# Nanobody design against a Pseudonocardiaceae PqqD family protein

Target, a PqqD family protein from Pseudonocardiaceae: MEHTIPLRRADVRTRRYRGVLVIATSERAFELNEEAEFVFRAIDGAATVHDIAARLADRYRYALLDAIADTWALVEALAERNVVVTAPGQAGATSSYGWTSPSAL

Starting nanobody, numbered sequentially along the chain: QVQLVESGGGLVQAGDSLRLSCAASGRTHSIQEMGWFRQAPGKERERVASIARFVSETDYADSVKGRFTISRDNAKRTLYLQMNTLKPEDTAVYYCAARAPGRRLYWGQGTQVTVSS

Predicted complex (target, then binder):
Amino acid sequence: MEHTIPLRRADVRTRRYRGVLVIATSERAFELNEEAEFVFRAIDGAATVHDIAARLADRYRYALLDAIADTWALVEALAERNVVVTAPGQAGATSSYGWTSPSAL
Amino acid sequence: QVQLVESGGGLVQAGDSLRLSCAASGRTHSIQEMGWFRQAPGKERERVASIARFVSETDYADSVKGRFTISRDNAKRTLYLQMNTLKPEDTAVYYCAARAPGRRLYWGQGTQVTVSS
Repeated sequence: MEHTIPLRRADVRTRRYRGVLVIATSERAFELNEEAEFVFRAIDGAATVHDIAARLADRYRYALLDAIADTWALVEALAERNVVVTAPGQAGATSSYGWTSPSAL
Repeated sequence: QVQLVESGGGLVQAGDSLRLSCAASGRTHSIQEMGWFRQAPGKERERVASIARFVSETDYADSVKGRFTISRDNAKRTLYLQMNTLKPEDTAVYYCAARAPGRRLYWGQGTQVTVSS
């Protein structure tokens, strides 16, 4: 998990609108909040989740364990939206981030 | 582990407003998205509204658009649902939910909202 190296997908476009980073995929566009933008900009194909989390914790002055949890949750949210990949061979995989009803469990 | 506790439910008249609260505790830094769901007797649980944590995304069921507003207070780790112009068909148990990595879901115990005509 924390040794994972996230990669940006090549087909993602970015722009800044009213001071906010906007991410565009083939299906939709959305704005990143400040913390998400920091993590997204740290994704360079070399830094691990742990490396990114250490920078996040230093930048925003909070506990490393919390920053690791934040970073992983954020990276997974971006992967669900086809912005990044977190494992070899995930390119082109269908992603679903919908809710599962407790009654179905 | 994440614990969710709802409050603010009750009995109100049609046309009234009500605000539900959901206090989140535990390992809340793992949360990616939160939402409100509701279940009326004899019906399936349905999503009412959801709000993403890291991106500017909210979503509402068609039946509540323009009447309900989801919001979050990060400092208090509290999720809100402002329900305006309530109708008898809004009567249900309302559940707070949180989604975390690995498709993990957390649910509150539910709070009853009853809207009389």

All structures and binding effects described here are computed predictions, and none has been measured.

Mutant 1. P101T replaces a CDR3 proline that rests against the target's helical residues W72, A73 and E76. The predicted effect on the binder's hold is a much tighter grip, and this mutant becomes the working design. Threonine touches the same residues, while the binder's F54 gains target A36 and its H29 loses target Y62. These small shifts do not explain the gain, though removing the proline ring may let the loop settle better.

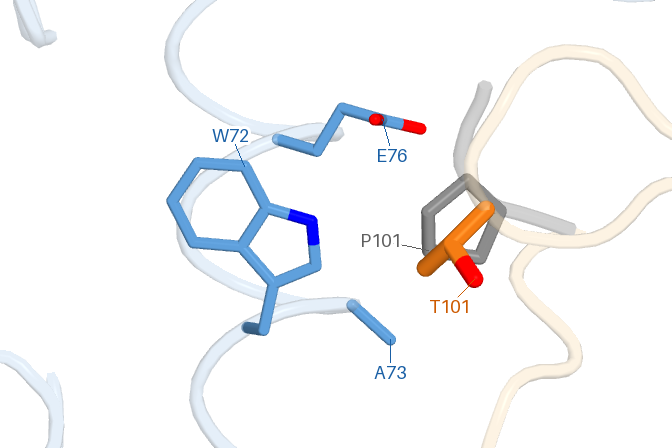
P101T beside target W72, A73 and E76, with the old side chain gray, the new one orange and target residues blue. Dashes in these pictures mark polar contacts in a single prediction; some don't hold up in repeat predictions, and the text doesn't count them.

Mutant 2. R99Y removes a CDR3 arginine that forms a salt bridge with target E80 and lies against target G98 and W99. Swapped into the working design, it is predicted to impair binding severely and is dropped. The mutant cannot be placed reliably on the target. Tyrosine could still cover a tryptophan, but it has no positive charge to offer E80, which is the likely problem.

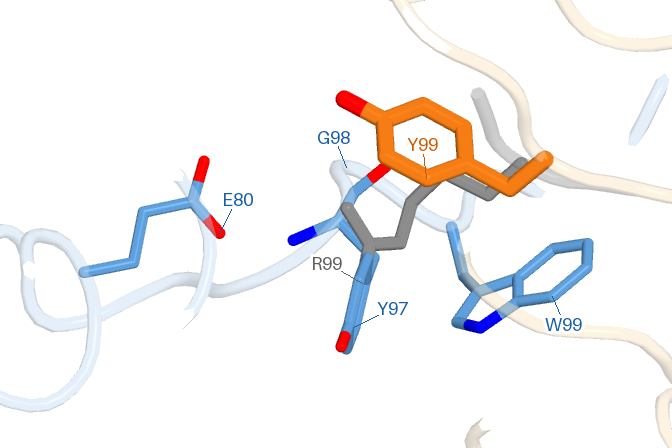
R99Y with target E80, Y97, G98 and W99.

Mutant 3. E57M removes a CDR2 glutamate that forms salt bridges with target R28 and R81, and T101R replaces the threonine against target W72, A73 and E76. For this mutant, predicted binding strength shrinks sharply, so neither swap is kept. No dependable binding mode emerges. A long arginine may crowd the helix, but its effect cannot be separated from the methionine's.

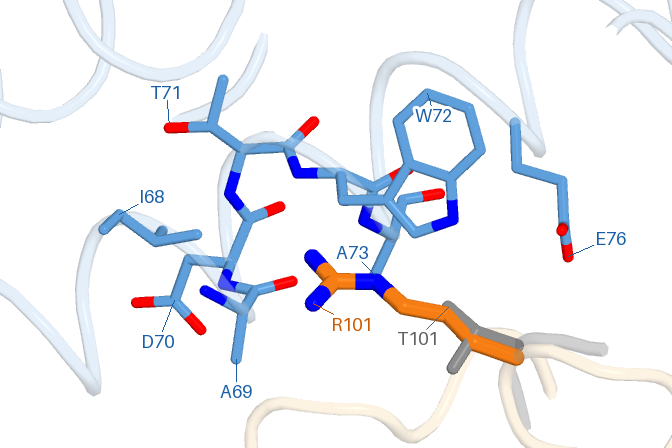
T101R laid onto the earlier design's pose, with target residues including W72, A73 and E76.

Mutant 4. E57R reverses the charge facing target R28 and R81, while L105Q replaces a CDR3 leucine touching target W99 and T100. In their presence, modelled binding appears greatly diminished, and both are discarded. The binder's position becomes uncertain. Repulsion between arginines and a more polar neighbour for the tryptophan are both plausible causes.

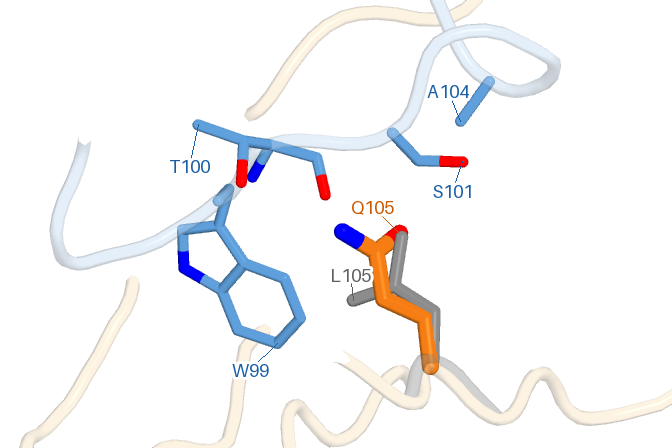
L105Q laid onto the earlier design's pose, with target W99, T100, S101 and A104.

Mutant 5. A100R enlarges a CDR3 alanine that only grazes target E76. The predicted binding call is much weaker than the working design, which stands. Despite the nearby glutamate, the arginine finds no lasting partner. The binder's V55 gains target R81 and its W107 gains target L105, while its F54 loses target A36. The contacts give no clear reason for so large a drop.

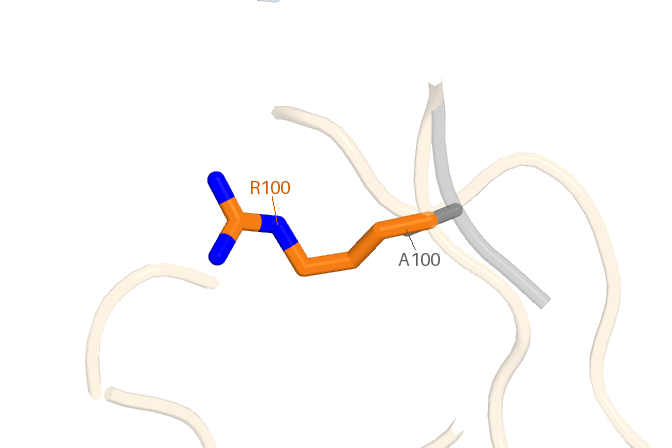
A100R, with no target residue close enough to be drawn.

Mutant 6. E57W alone replaces the glutamate paired with target R28 and R81. Incorporating it is expected to reduce affinity substantially, and E57 stays. The model finds no trustworthy arrangement of the complex. Tryptophan gives up the salt bridges and adds a large, rigid ring, and that bulk may be hard to accommodate here.

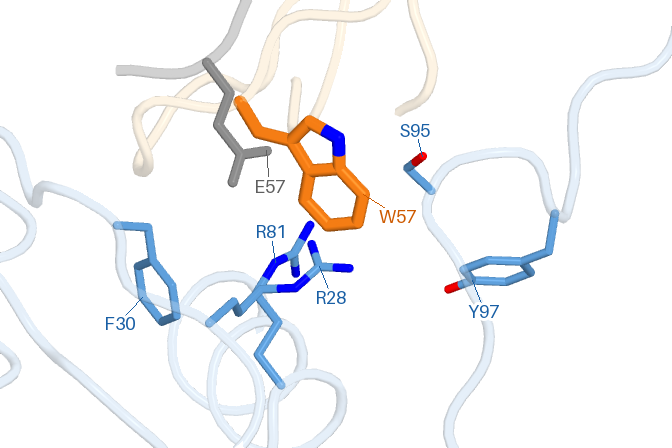
E57W with target residues including R28, F30 and R81.

Mutant 7. S56F replaces a CDR2 serine whose backbone hydrogen-bonds to that of target E31, and R103N replaces a CDR3 arginine that brushes target E76. The predicted effect is a tighter hold, and both swaps enter the working design. F56 keeps the backbone bond and spreads over target V20, E31, L32 and N33, while N103 only skims target E76 and G98. The binder's H29 regains target Y62, though its F54 loses target A36 and its T101 loses target E76. The added aromatic surface is a plausible source of the gain, but neither swap is tested alone.

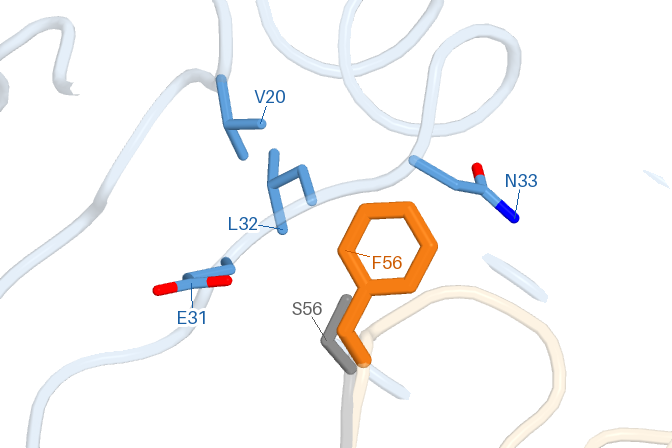
S56F with target V20, E31, L32 and N33.

Mutant 8. E33D shortens a CDR1 glutamate that lies against target W99 and hydrogen-bonds to it. E57T removes the salt bridges to target R28 and R81, and R99I removes the one to target E80. Swapped into the working design, the set is predicted to impair binding heavily and is rejected. No reliable complex results. Several polar interactions are disturbed together, so the loss cannot be assigned to one swap.

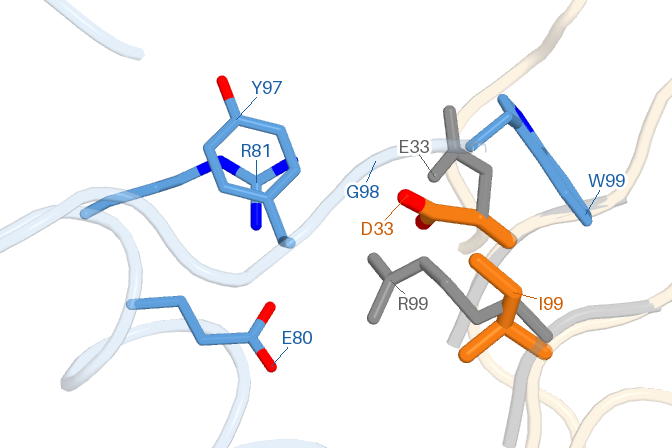
R99I and E33D laid onto the earlier design's pose, with target residues including E80, R81 and W99.

Mutant 9. E33F on its own replaces the glutamate that touches and hydrogen-bonds to target W99. For this mutant, computed binding strength falls steeply, and E33 is retained. The binding geometry is left unresolved. An aromatic partner might seem suitable for tryptophan, but phenylalanine cannot replace the hydrogen bond and may crowd the space the target's ring occupies.

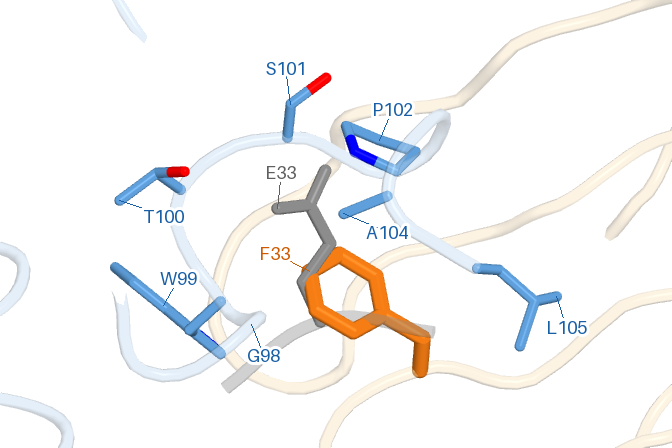
E33F with target residues including G98, W99, T100 and P102.

Mutant 10. F54L changes a CDR2 residue that bonds backbone to backbone with target N33 and sits against target A73 and L74. E57D shortens the acid facing target R28 and R81, and G102N replaces a CDR3 glycine whose backbone hydrogen-bonds to target E76. With these present, predicted binding appears far weaker, and none is carried forward. The complex is too uncertain to read contacts from. Poorer filling by leucine, aspartate's shorter reach or lost glycine flexibility could each contribute.

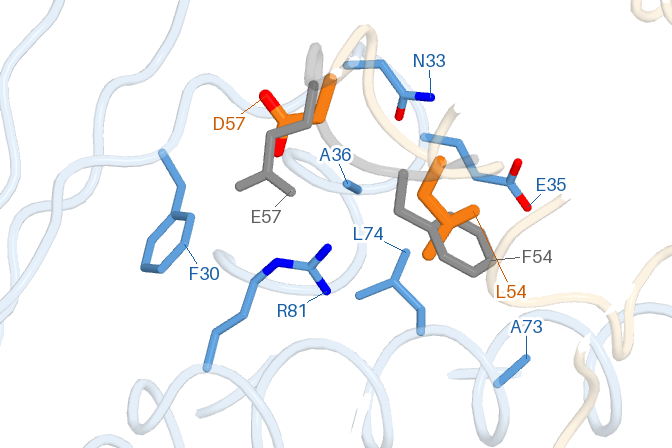
F54L and E57D laid onto the earlier design's pose, with target residues including F30, N33, A73, L74 and R81.

Mutant 11. S50T alters a CDR2 serine touching target W99, and A98V alters a CDR3 alanine at that residue's fringe. F54P replaces the phenylalanine engaging target N33, A73 and L74. The predicted call is greatly weakened binding, so the working design stands. No convincing placement is found. Proline is a reasonable suspect, since it lacks both the aromatic ring and a backbone NH, but the other swaps may share the blame.

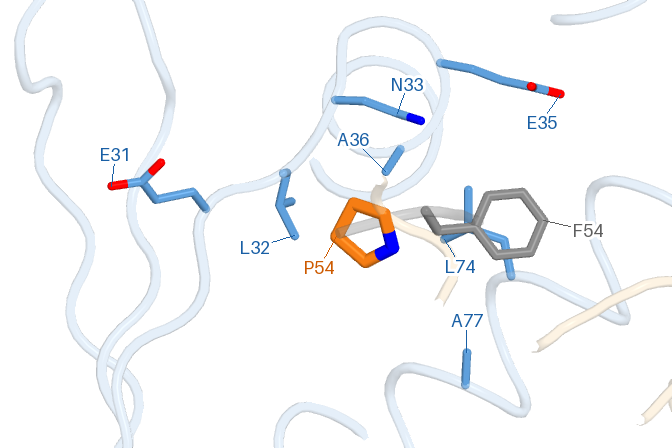
F54P laid onto the earlier design's pose, with target residues including N33, A36, L74 and A77.

Mutant 12. F56L replaces the ring covering target V20, E31, L32 and N33. Incorporating it is predicted to reduce affinity greatly, and F56 stays. Leucine keeps the backbone bond and still touches target E31 and N33, but no longer reaches V20 or L32. The binder's V55 picks up target R81, and its T101 regains target E76. Lost coverage may contribute, although serine also lacked those contacts in earlier working designs, so leucine's branched shape may itself fit poorly.

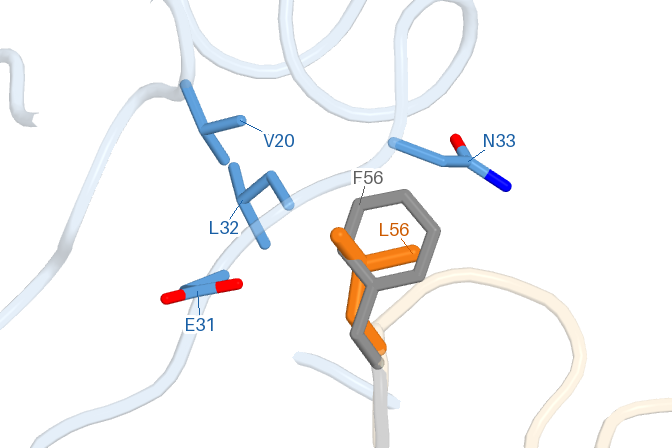
F56L with target V20, E31, L32 and N33.

Mutant 13. A52W enlarges a CDR2 alanine in faint contact with target R81, and F54H changes the ring against target A73 and L74. The predicted effect is a much looser hold, and both swaps are dropped. The model cannot settle on a docking position. Tryptophan may need more room than exists, or histidine may be too polar for this hydrophobic patch.

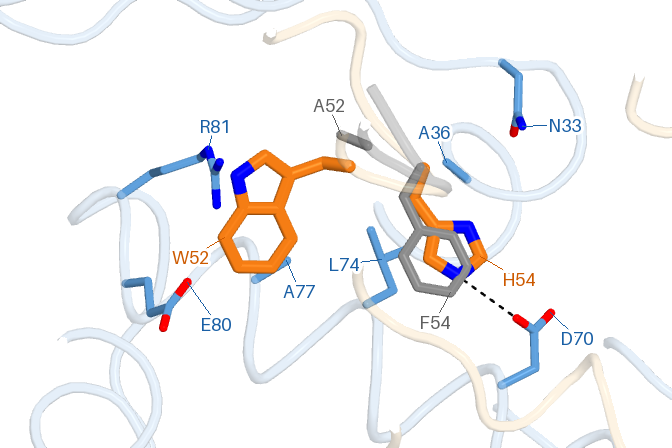
F54H and A52W with target residues including N33, L74, A77 and R81.

Mutant 14. Q32I replaces a CDR1 glutamine that touches target A73 and hydrogen-bonds to its backbone and to target E76. F56S restores the serine beside target E31, and T101P restores the proline against target W72 and A73. Together they leave predicted binding about the same, and the working design is not replaced. I32 trades the hydrogen bonds for packing against target A73, E76 and A77. S56 keeps only its backbone bond, P101 matches threonine's contacts, and the binder's E57 gains target F30. Both reversions undo parts of earlier improvements, so isoleucine may be offsetting their cost.

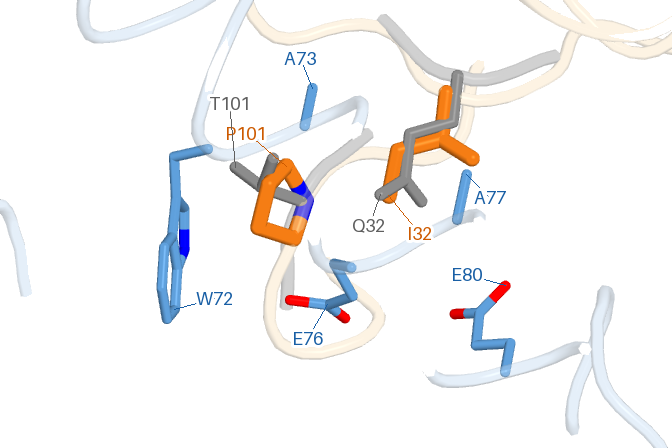
Q32I and T101P with target W72, A73, E76, A77 and E80.

Mutant 15. Q32I again replaces the glutamine bonded to target A73 and E76. It comes with M34L, at a CDR1 position that grazes target W99, and S50L, at the serine touching that same tryptophan. For this mutant, predicted binding strength grows, and all three swaps join the working design. I32 again lies along target A73, E76 and A77. L34 remains marginal, L50 rests against target W99, and the binder's R47 loses its contact there. Better hydrophobic coverage of the helix and tryptophan is a likely explanation, though no swap is isolated.

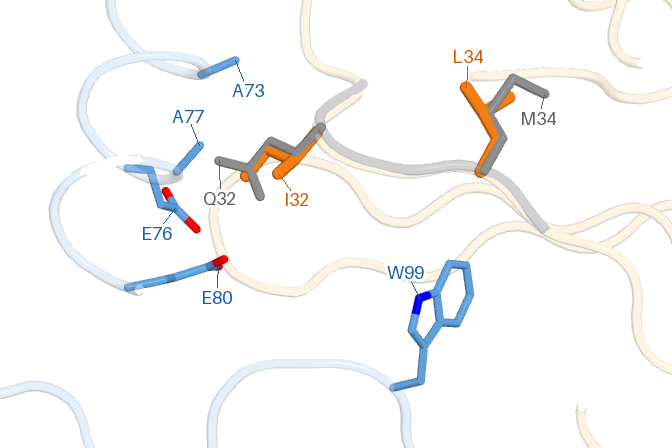
Q32I and M34L with target A73, E76, A77, E80 and W99.

Mutant 16. E57V replaces the glutamate bridging target R28 and R81. In its presence, predicted binding appears essentially unaffected, and the working design keeps E57. Valine only brushes target F30 and R81, while the binder's V55 gains contact with target F30. The salt bridges therefore seem dispensable, at least in this background. Valine may be compact enough to fit where tryptophan was not.

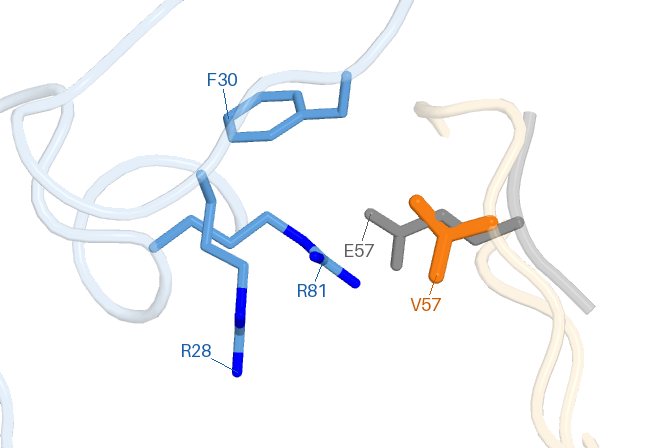
E57V with target R28, F30 and R81.

The best design overall is mutant 15, which carries Q32I, M34L, S50L, S56F, P101T and R103N. It has a confidently modelled interface and is predicted to bind far better than the starting nanobody.

Final sequence: QVQLVESGGGLVQAGDSLRLSCAASGRTHSIIELGWFRQAPGKERERVALIARFVFETDYADSVKGRFTISRDNAKRTLYLQMNTLKPEDTAVYYCAARATGNRLYWGQGTQVTVSS

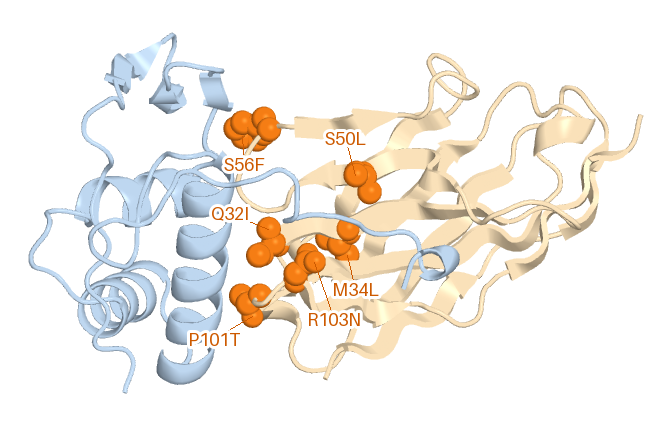
The whole final complex, with the target pale blue, the binder pale orange and side chains that differ from the start as orange spheres.

The predictions favor a binder that covers the target's helix around A73 with compact side chains. Threonine is preferred to proline at binder position 101, and isoleucine appears to suit position 32. Along the same helix, the binder's H29 and R53 pair with target D70, the backbone of its G102 bonds to target E76, and its R99 meets target E80. That arginine is worth keeping, since tyrosine alone is poorly tolerated there.

Beside target E31 to N33, the predictions favor preserving CDR2's backbone hydrogen bonds, with phenylalanine at binder positions 54 and 56. Leucine is a poor substitute at 56. Every mutant altering 54 fares badly, although each carries other swaps too.

Target W99 appears to want hydrophobic surroundings and a hydrogen-bond partner. The binder's F37, L50, A97 and L105 supply the former, and its E33 supplies the latter. At binder position 57, glutamate and valine both serve. The clearest single swaps to avoid are aromatic rings at binder positions 33, 57 and 99, leucine at 56, and arginine at 100.